# Minibinder design against a dinitrogenase cofactor biosynthesis protein

The target was the dinitrogenase iron-molybdenum cofactor biosynthesis protein of *Candidatus* Syntrophonatronum acetioxidans.

Target sequence: MTCNHKLLKNQEVKKLALVAVTSAGSQRDSNFEVRFGRSPYFILFKEGSDKLEGVPNPGVEAEGGAGVKAVQFLMDQGVKKIITGKVGPHAKSALQEGDIEVYEGTGDKVEEVIGKYNQGRLQRLF

Starting binder sequence: EEEEEEEEEGGKFSEEFRLLFIRFIIRMWKKKRPKKAEKFFKAYEKYMKSGNPKEVIEAFRKIEKE

All structures and binding outcomes here were predicted by a model, and none was measured experimentally.

## The rim around target D76 and D99

Trial 1 introduced E15D and K30E into the starting design, the initial reference, and the modelled interface deteriorated. On the binder's second helix, E15 had hydrogen-bonded to target H90. K30 had rested on target M75, hydrogen-bonded to the backbone of target E97 and formed a salt bridge with target D99. The variant could not be placed reliably on the target. Reversing a charge beside two acidic residues probably caused repulsion, although the mutations were not separated.

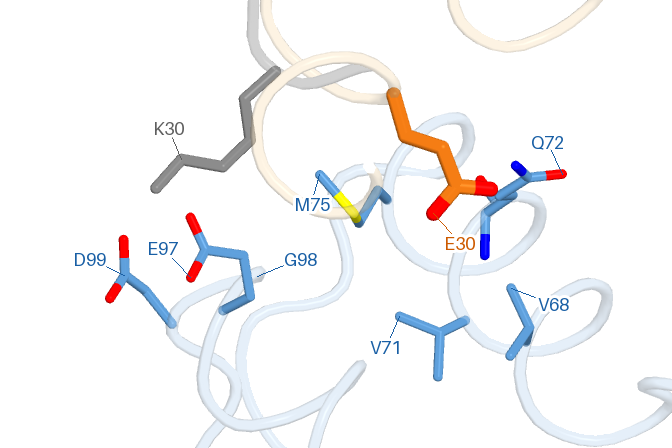
K30E near target M75, E97 and D99, with the variant laid onto the earlier pose (old side chain gray, new one orange, target residues blue). Only one of the repeated predictions is pictured each time, with dashes for its possible hydrogen bonds; the text counts only contacts that most of the models share.

In trial 2, P34R was predicted to boost binding, and it entered the reference. The proline, in the third helix, had made no lasting target contact. Arginine formed a salt bridge with target D76, while binder W29 gained a hydrogen bond to the backbone of target Q72. A long, positive side chain apparently suited this acidic rim.

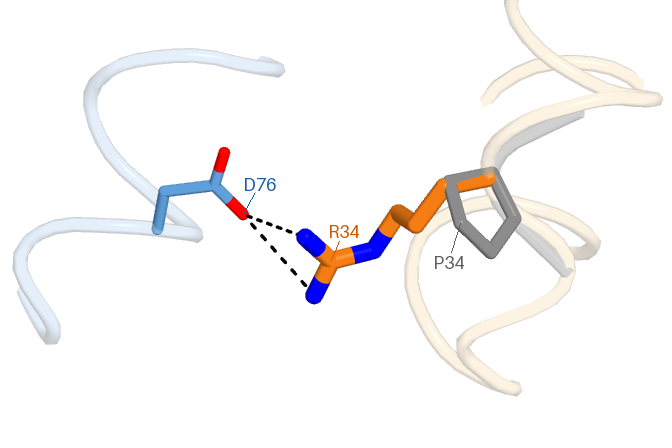
P34R beside target D76.

## The binder's N-terminus and outlying positions

Trial 3 combined E1N, E4D and E38N, giving a design that was superior by the score and became the reference. None of these positions, in the opening loop, first helix and third helix respectively, held a stable target contact before or after. Binder Y44 gained packing against target H90. Removing two negative charges may have helped near an acidic surface, but no single mutation could be credited.

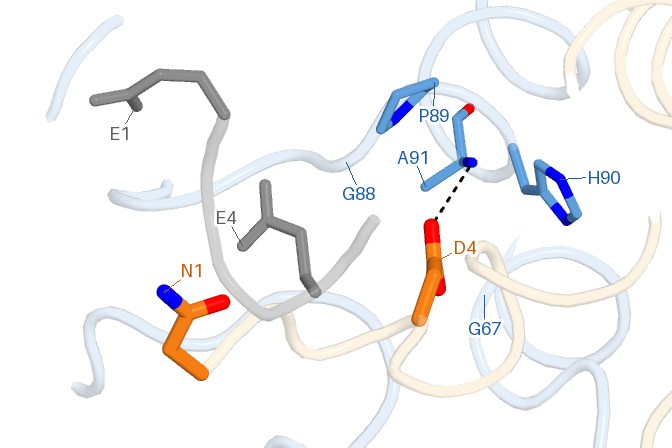
E4D and E1N with target G88, P89 and H90, the old binder laid onto the new pose.

With E3D, E5D and F24L in trial 4, the modelled interface improved, and all three were kept. The two shortened acids lay in the first helix and the leucine in the second. Like their predecessors, they formed no persistent contact with the target. Binder L19 newly leaned against target S93, but the contacts offered little further explanation.

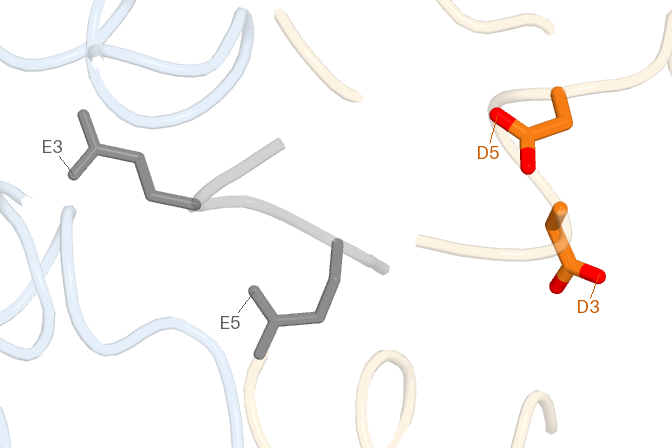
E3D and E5D, the old binder laid onto the new pose, with no target residue near enough to draw.

## The target's E63 loop and Q72 helix

Trial 5 tested E45R, which was inferior by the score and was discarded. From the third helix, E45 had lain against target E63 and G64 and hydrogen-bonded to the E63 backbone, despite the nearby like charge. Arginine kept only the G64 contact. Binder Y44 also lost its packing on target G65 and V68, and L19 left target S93. Fitting the loop's backbone seemed to matter more than complementing its charge.

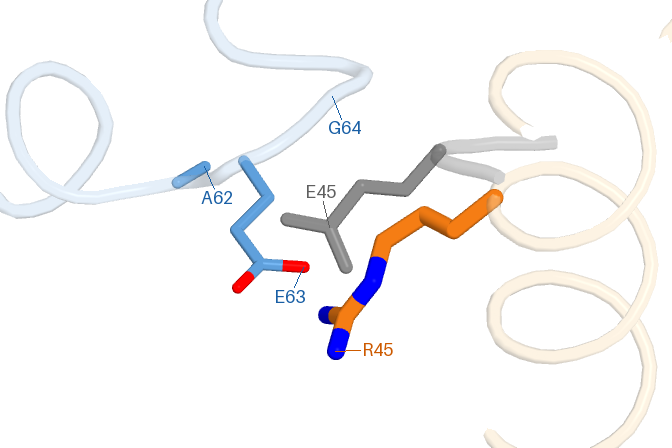
E45R beside target A62, E63 and G64.

The pair W29M and S50T, in trial 6, was predicted to boost binding and was carried forward. On the second helix, W29 had covered target Q72, M75 and D76, hydrogen-bonding to D76 and the Q72 backbone. Methionine retained only the packing on Q72 and M75. Position 50, in the third helix, had no regular target contact with either residue.

Around them, binder I25 and F41 gained packing on target Q72 and N38 hydrogen-bonded to it, while L19 and I22 lost contact with target S93. The slimmer methionine may have let its neighbors close around Q72, though it was never tested without S50T.

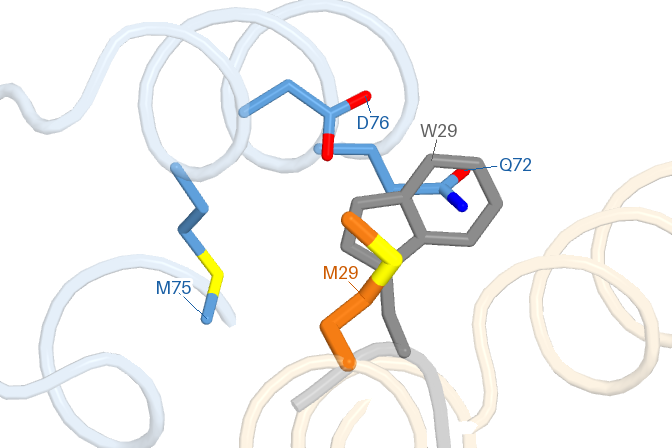
W29M against target Q72, M75 and D76.

Trial 7 made the single mutation I25V, and the modelled interface deteriorated. Isoleucine had reached from the second helix to both target V68 and Q72, whereas valine reached only Q72. Losing one methylene group probably left a gap over the hydrophobic V68, and the reference kept isoleucine.

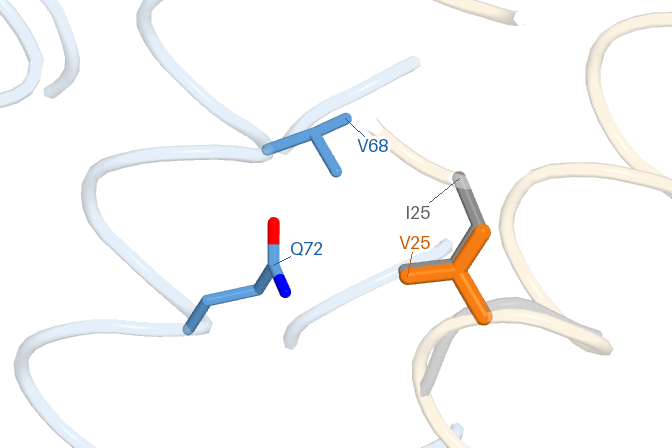
I25V beside target V68 and Q72.

F17I and I25T, tested together in trial 8, were predicted to diminish binding sharply. Neither residue at position 17, also in the second helix, engaged the target consistently. Threonine, like valine, kept target Q72 but missed V68, and binder E45 stopped packing on target E63. A short, polar side chain likely suited V68 poorly, although F17I could have added to the loss by disturbing the binder's fold.

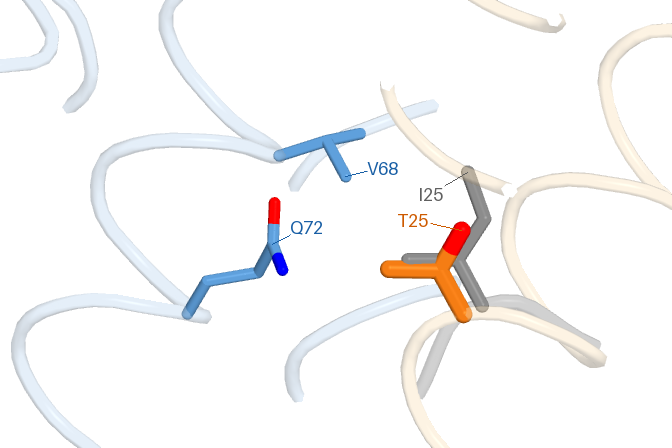
I25T beside target V68 and Q72.

## The binder's connecting loop and the face from target E63 to H90

In trial 9, K12P left the score essentially unchanged, so the reference stayed. This position lay in the loop between the first two helices, where neither residue had a lasting target contact. The loop apparently tolerated proline's rigid backbone.

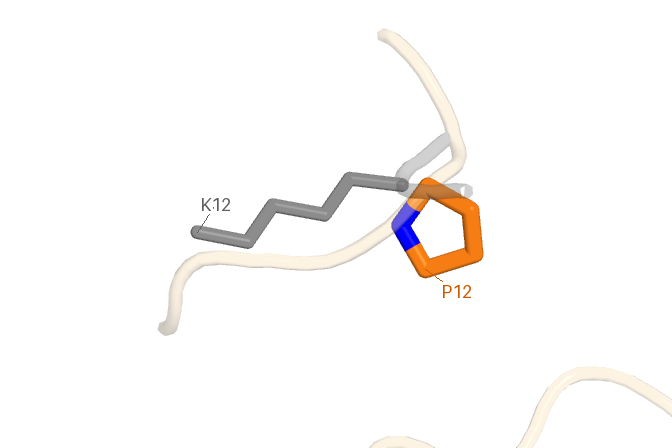
K12P, with no target residue near enough to draw.

Trial 10 brought together K30N, E45W and M48N, and the design was far inferior by the score. N30 kept the hydrogen bond to the backbone of target E97 but could not replace the salt bridge with target D99. W45 lay on target E63 and G64 without glutamate's backbone hydrogen bond. In the third helix, N48 gave up methionine's packing on target G64 and H90. The binder shifted, gaining contacts with target H90 and S93 elsewhere while losing others at E63, G65 and Q72. Any of the three mutations could have contributed.

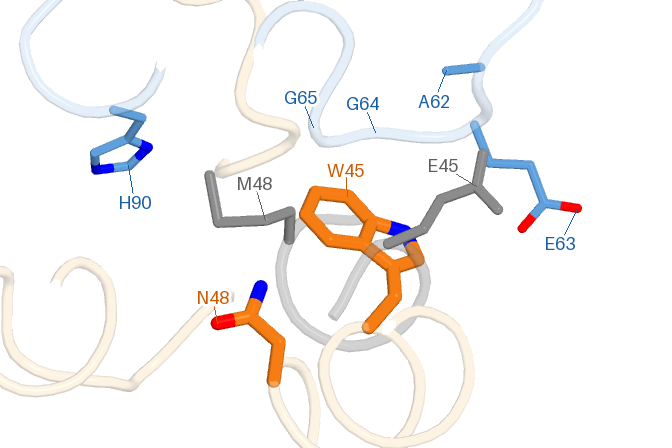
E45W and M48N near target E63, G64, G65 and H90.

The modelled interface deteriorated severely in trial 11, with E15L, A37Y and Y44Q. Binder E15 and Y44 had both hydrogen-bonded to target H90, and Y44 had also rested on target G65. A37, in the third helix, had only grazed target Q72. No dependable pose emerged, so the new contacts were unknown. Loss of the aromatic ring at 44 and crowding at 37 were both plausible causes.

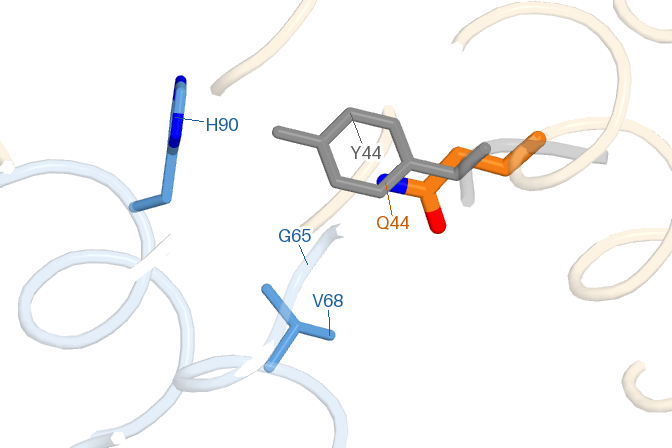
Y44Q near target G65, V68 and H90.

Trial 12 applied E15D, Y44H and M48R, which were predicted to diminish binding greatly. D15 only brushed target H90, H44 held neither of tyrosine's contacts, and R48 skimmed target E63 and G64 instead of packing on G64 and H90. The binder moved, costing F41 its contacts with target K69 and Q72, and E45 its backbone hydrogen bond. Weakening three contacts to H90 together probably loosened this end of the interface.

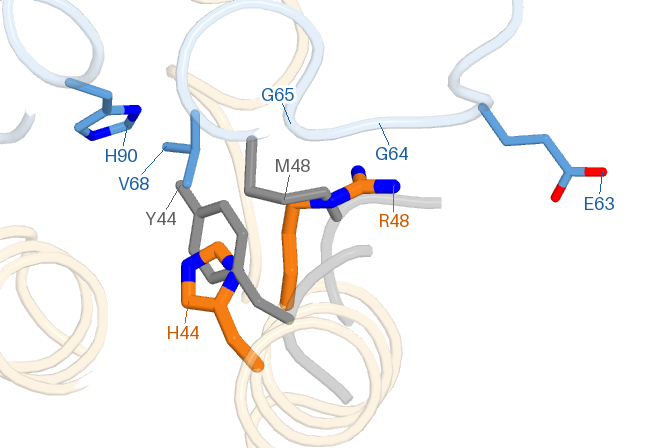
M48R and Y44H near target E63, G64, G65 and H90.

For trial 13, the mutations were E15P, N38L and F41L, and the result was inferior by the score. Proline lost the hydrogen bond to target H90, and L38 traded a hydrogen bond with target Q72 for packing. In the third helix, F41 had spanned target G65, V68, K69 and Q72, but leucine missed G65. In the shifted pose, binder I25 left Q72, and E45 exchanged its bond to the target E63 backbone for a salt bridge with K69. That new pairing apparently did not offset the losses.

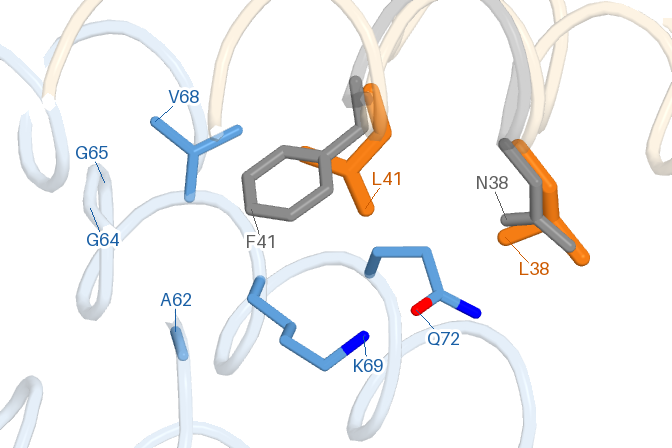
F41L and N38L near target G65, V68, K69 and Q72.

E15K alone, in trial 14, made no appreciable difference to predicted binding and was not adopted. Lysine lost the hydrogen bond to target H90 and merely grazed target P89. That bond therefore seemed dispensable, pointing suspicion toward the other mutations in earlier trials that changed E15.

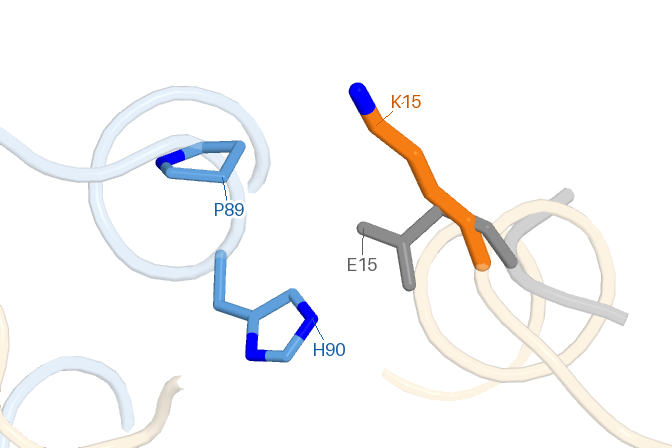
E15K beside target P89 and H90.

Trial 15 introduced R34Y, Y44D and E45V, and the modelled interface deteriorated drastically. The original residues had supplied the salt bridge to target D76, the contacts with target G65 and H90, and the hydrogen bond to the target E63 backbone. The model found no convincing placement for the variant, perhaps because both ends of the third helix lost their hold at once.

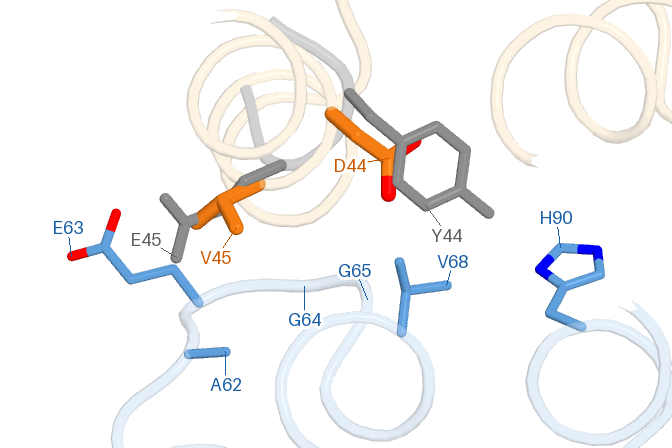
E45V and Y44D near target E63, G65 and H90, the variant laid onto the earlier pose.

Trial 16 tested F41L by itself, and it was far inferior by the score. Leucine again retained target V68, K69 and Q72 but not G65. Binder I25 lost its packing on Q72, and E45 its hydrogen bond to the target E63 backbone. Glycine leaves the backbone exposed, and a broad, flat ring probably covered it better than a branched chain. The milder loss in trial 13 suggested that the accompanying mutations had partly compensated.

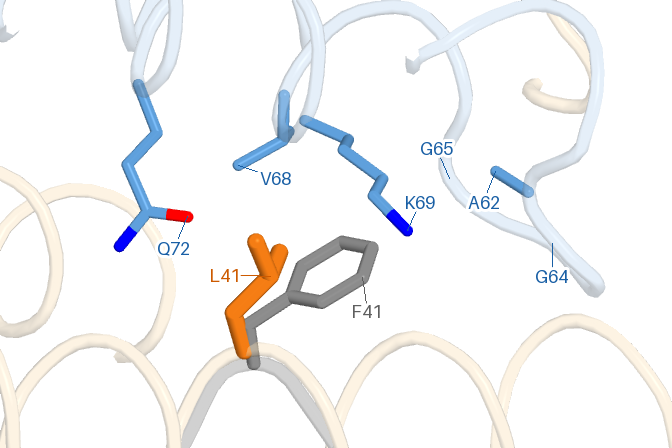
F41L against target G65, V68, K69 and Q72.

With R18A, L19A and K49R in trial 17, predicted binding held about level, and the reference stood. In the second helix, position 18 only brushed target H90 with either residue, while A19 gave up leucine's packing on H90 and grazed target S93. On the third helix, R49 preserved lysine's packing and salt bridge with target E63. Binder I22 gained packing on S93 and Y44 on H90, possibly making up for the smaller side chains.

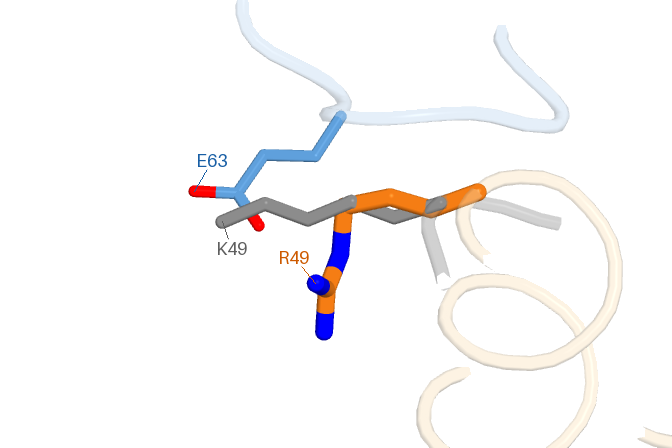
K49R beside target E63.

## The whole interface

The best design was the reference established in trial 6, carrying E1N, E3D, E4D, E5D, F24L, W29M, P34R, E38N and S50T. It was far superior to the starting design by the score, and its interface was predicted with confidence.

Final binder sequence: NEDDDEEEEGGKFSEEFRLLFIRLIIRMMKKKRRKKANKFFKAYEKYMKTGNPKEVIEAFRKIEKE

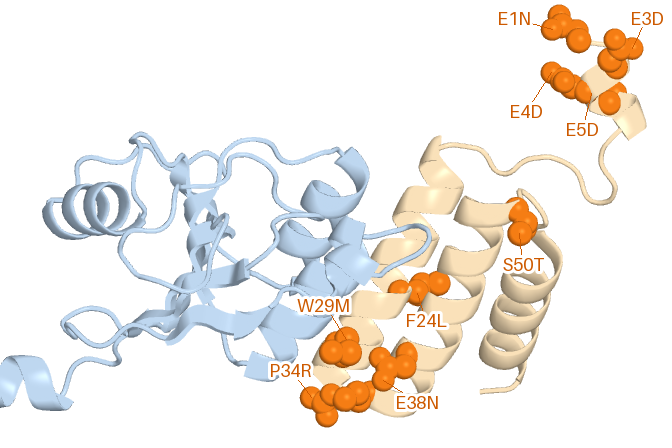
The final complex, with the target pale blue, the binder pale orange and side chains that differ from the start as orange spheres.

The predictions favored a hydrophobic center, with binder I22, I25, I26, M29 and F41 covering target V68, Q72, M75 and A94, and N38 hydrogen-bonding to Q72. Single mutations supported isoleucine's reach at 25 and an aromatic ring at 41. I22 and I26 were never varied.

At the acidic rim, the favored design placed positive side chains at binder 27, 30, 34 and 49, facing target E97, D99, D76 and E63 respectively. Only R34 was shown to help on its own. Position 45 was the exception, where glutamate bonded to the E63 backbone was preferred to arginine. Binder Y44 and M48 spanned the target's glycine loop and H90, and every variant replacing either fared much worse, though always with other mutations present.

Binder positions 12, 15, 18 and 19 tolerated some substitution. The predictions argued against smaller side chains at 25 and 41 and, less directly, against an acid at 30 or the loss of the large residues at 44 and 48.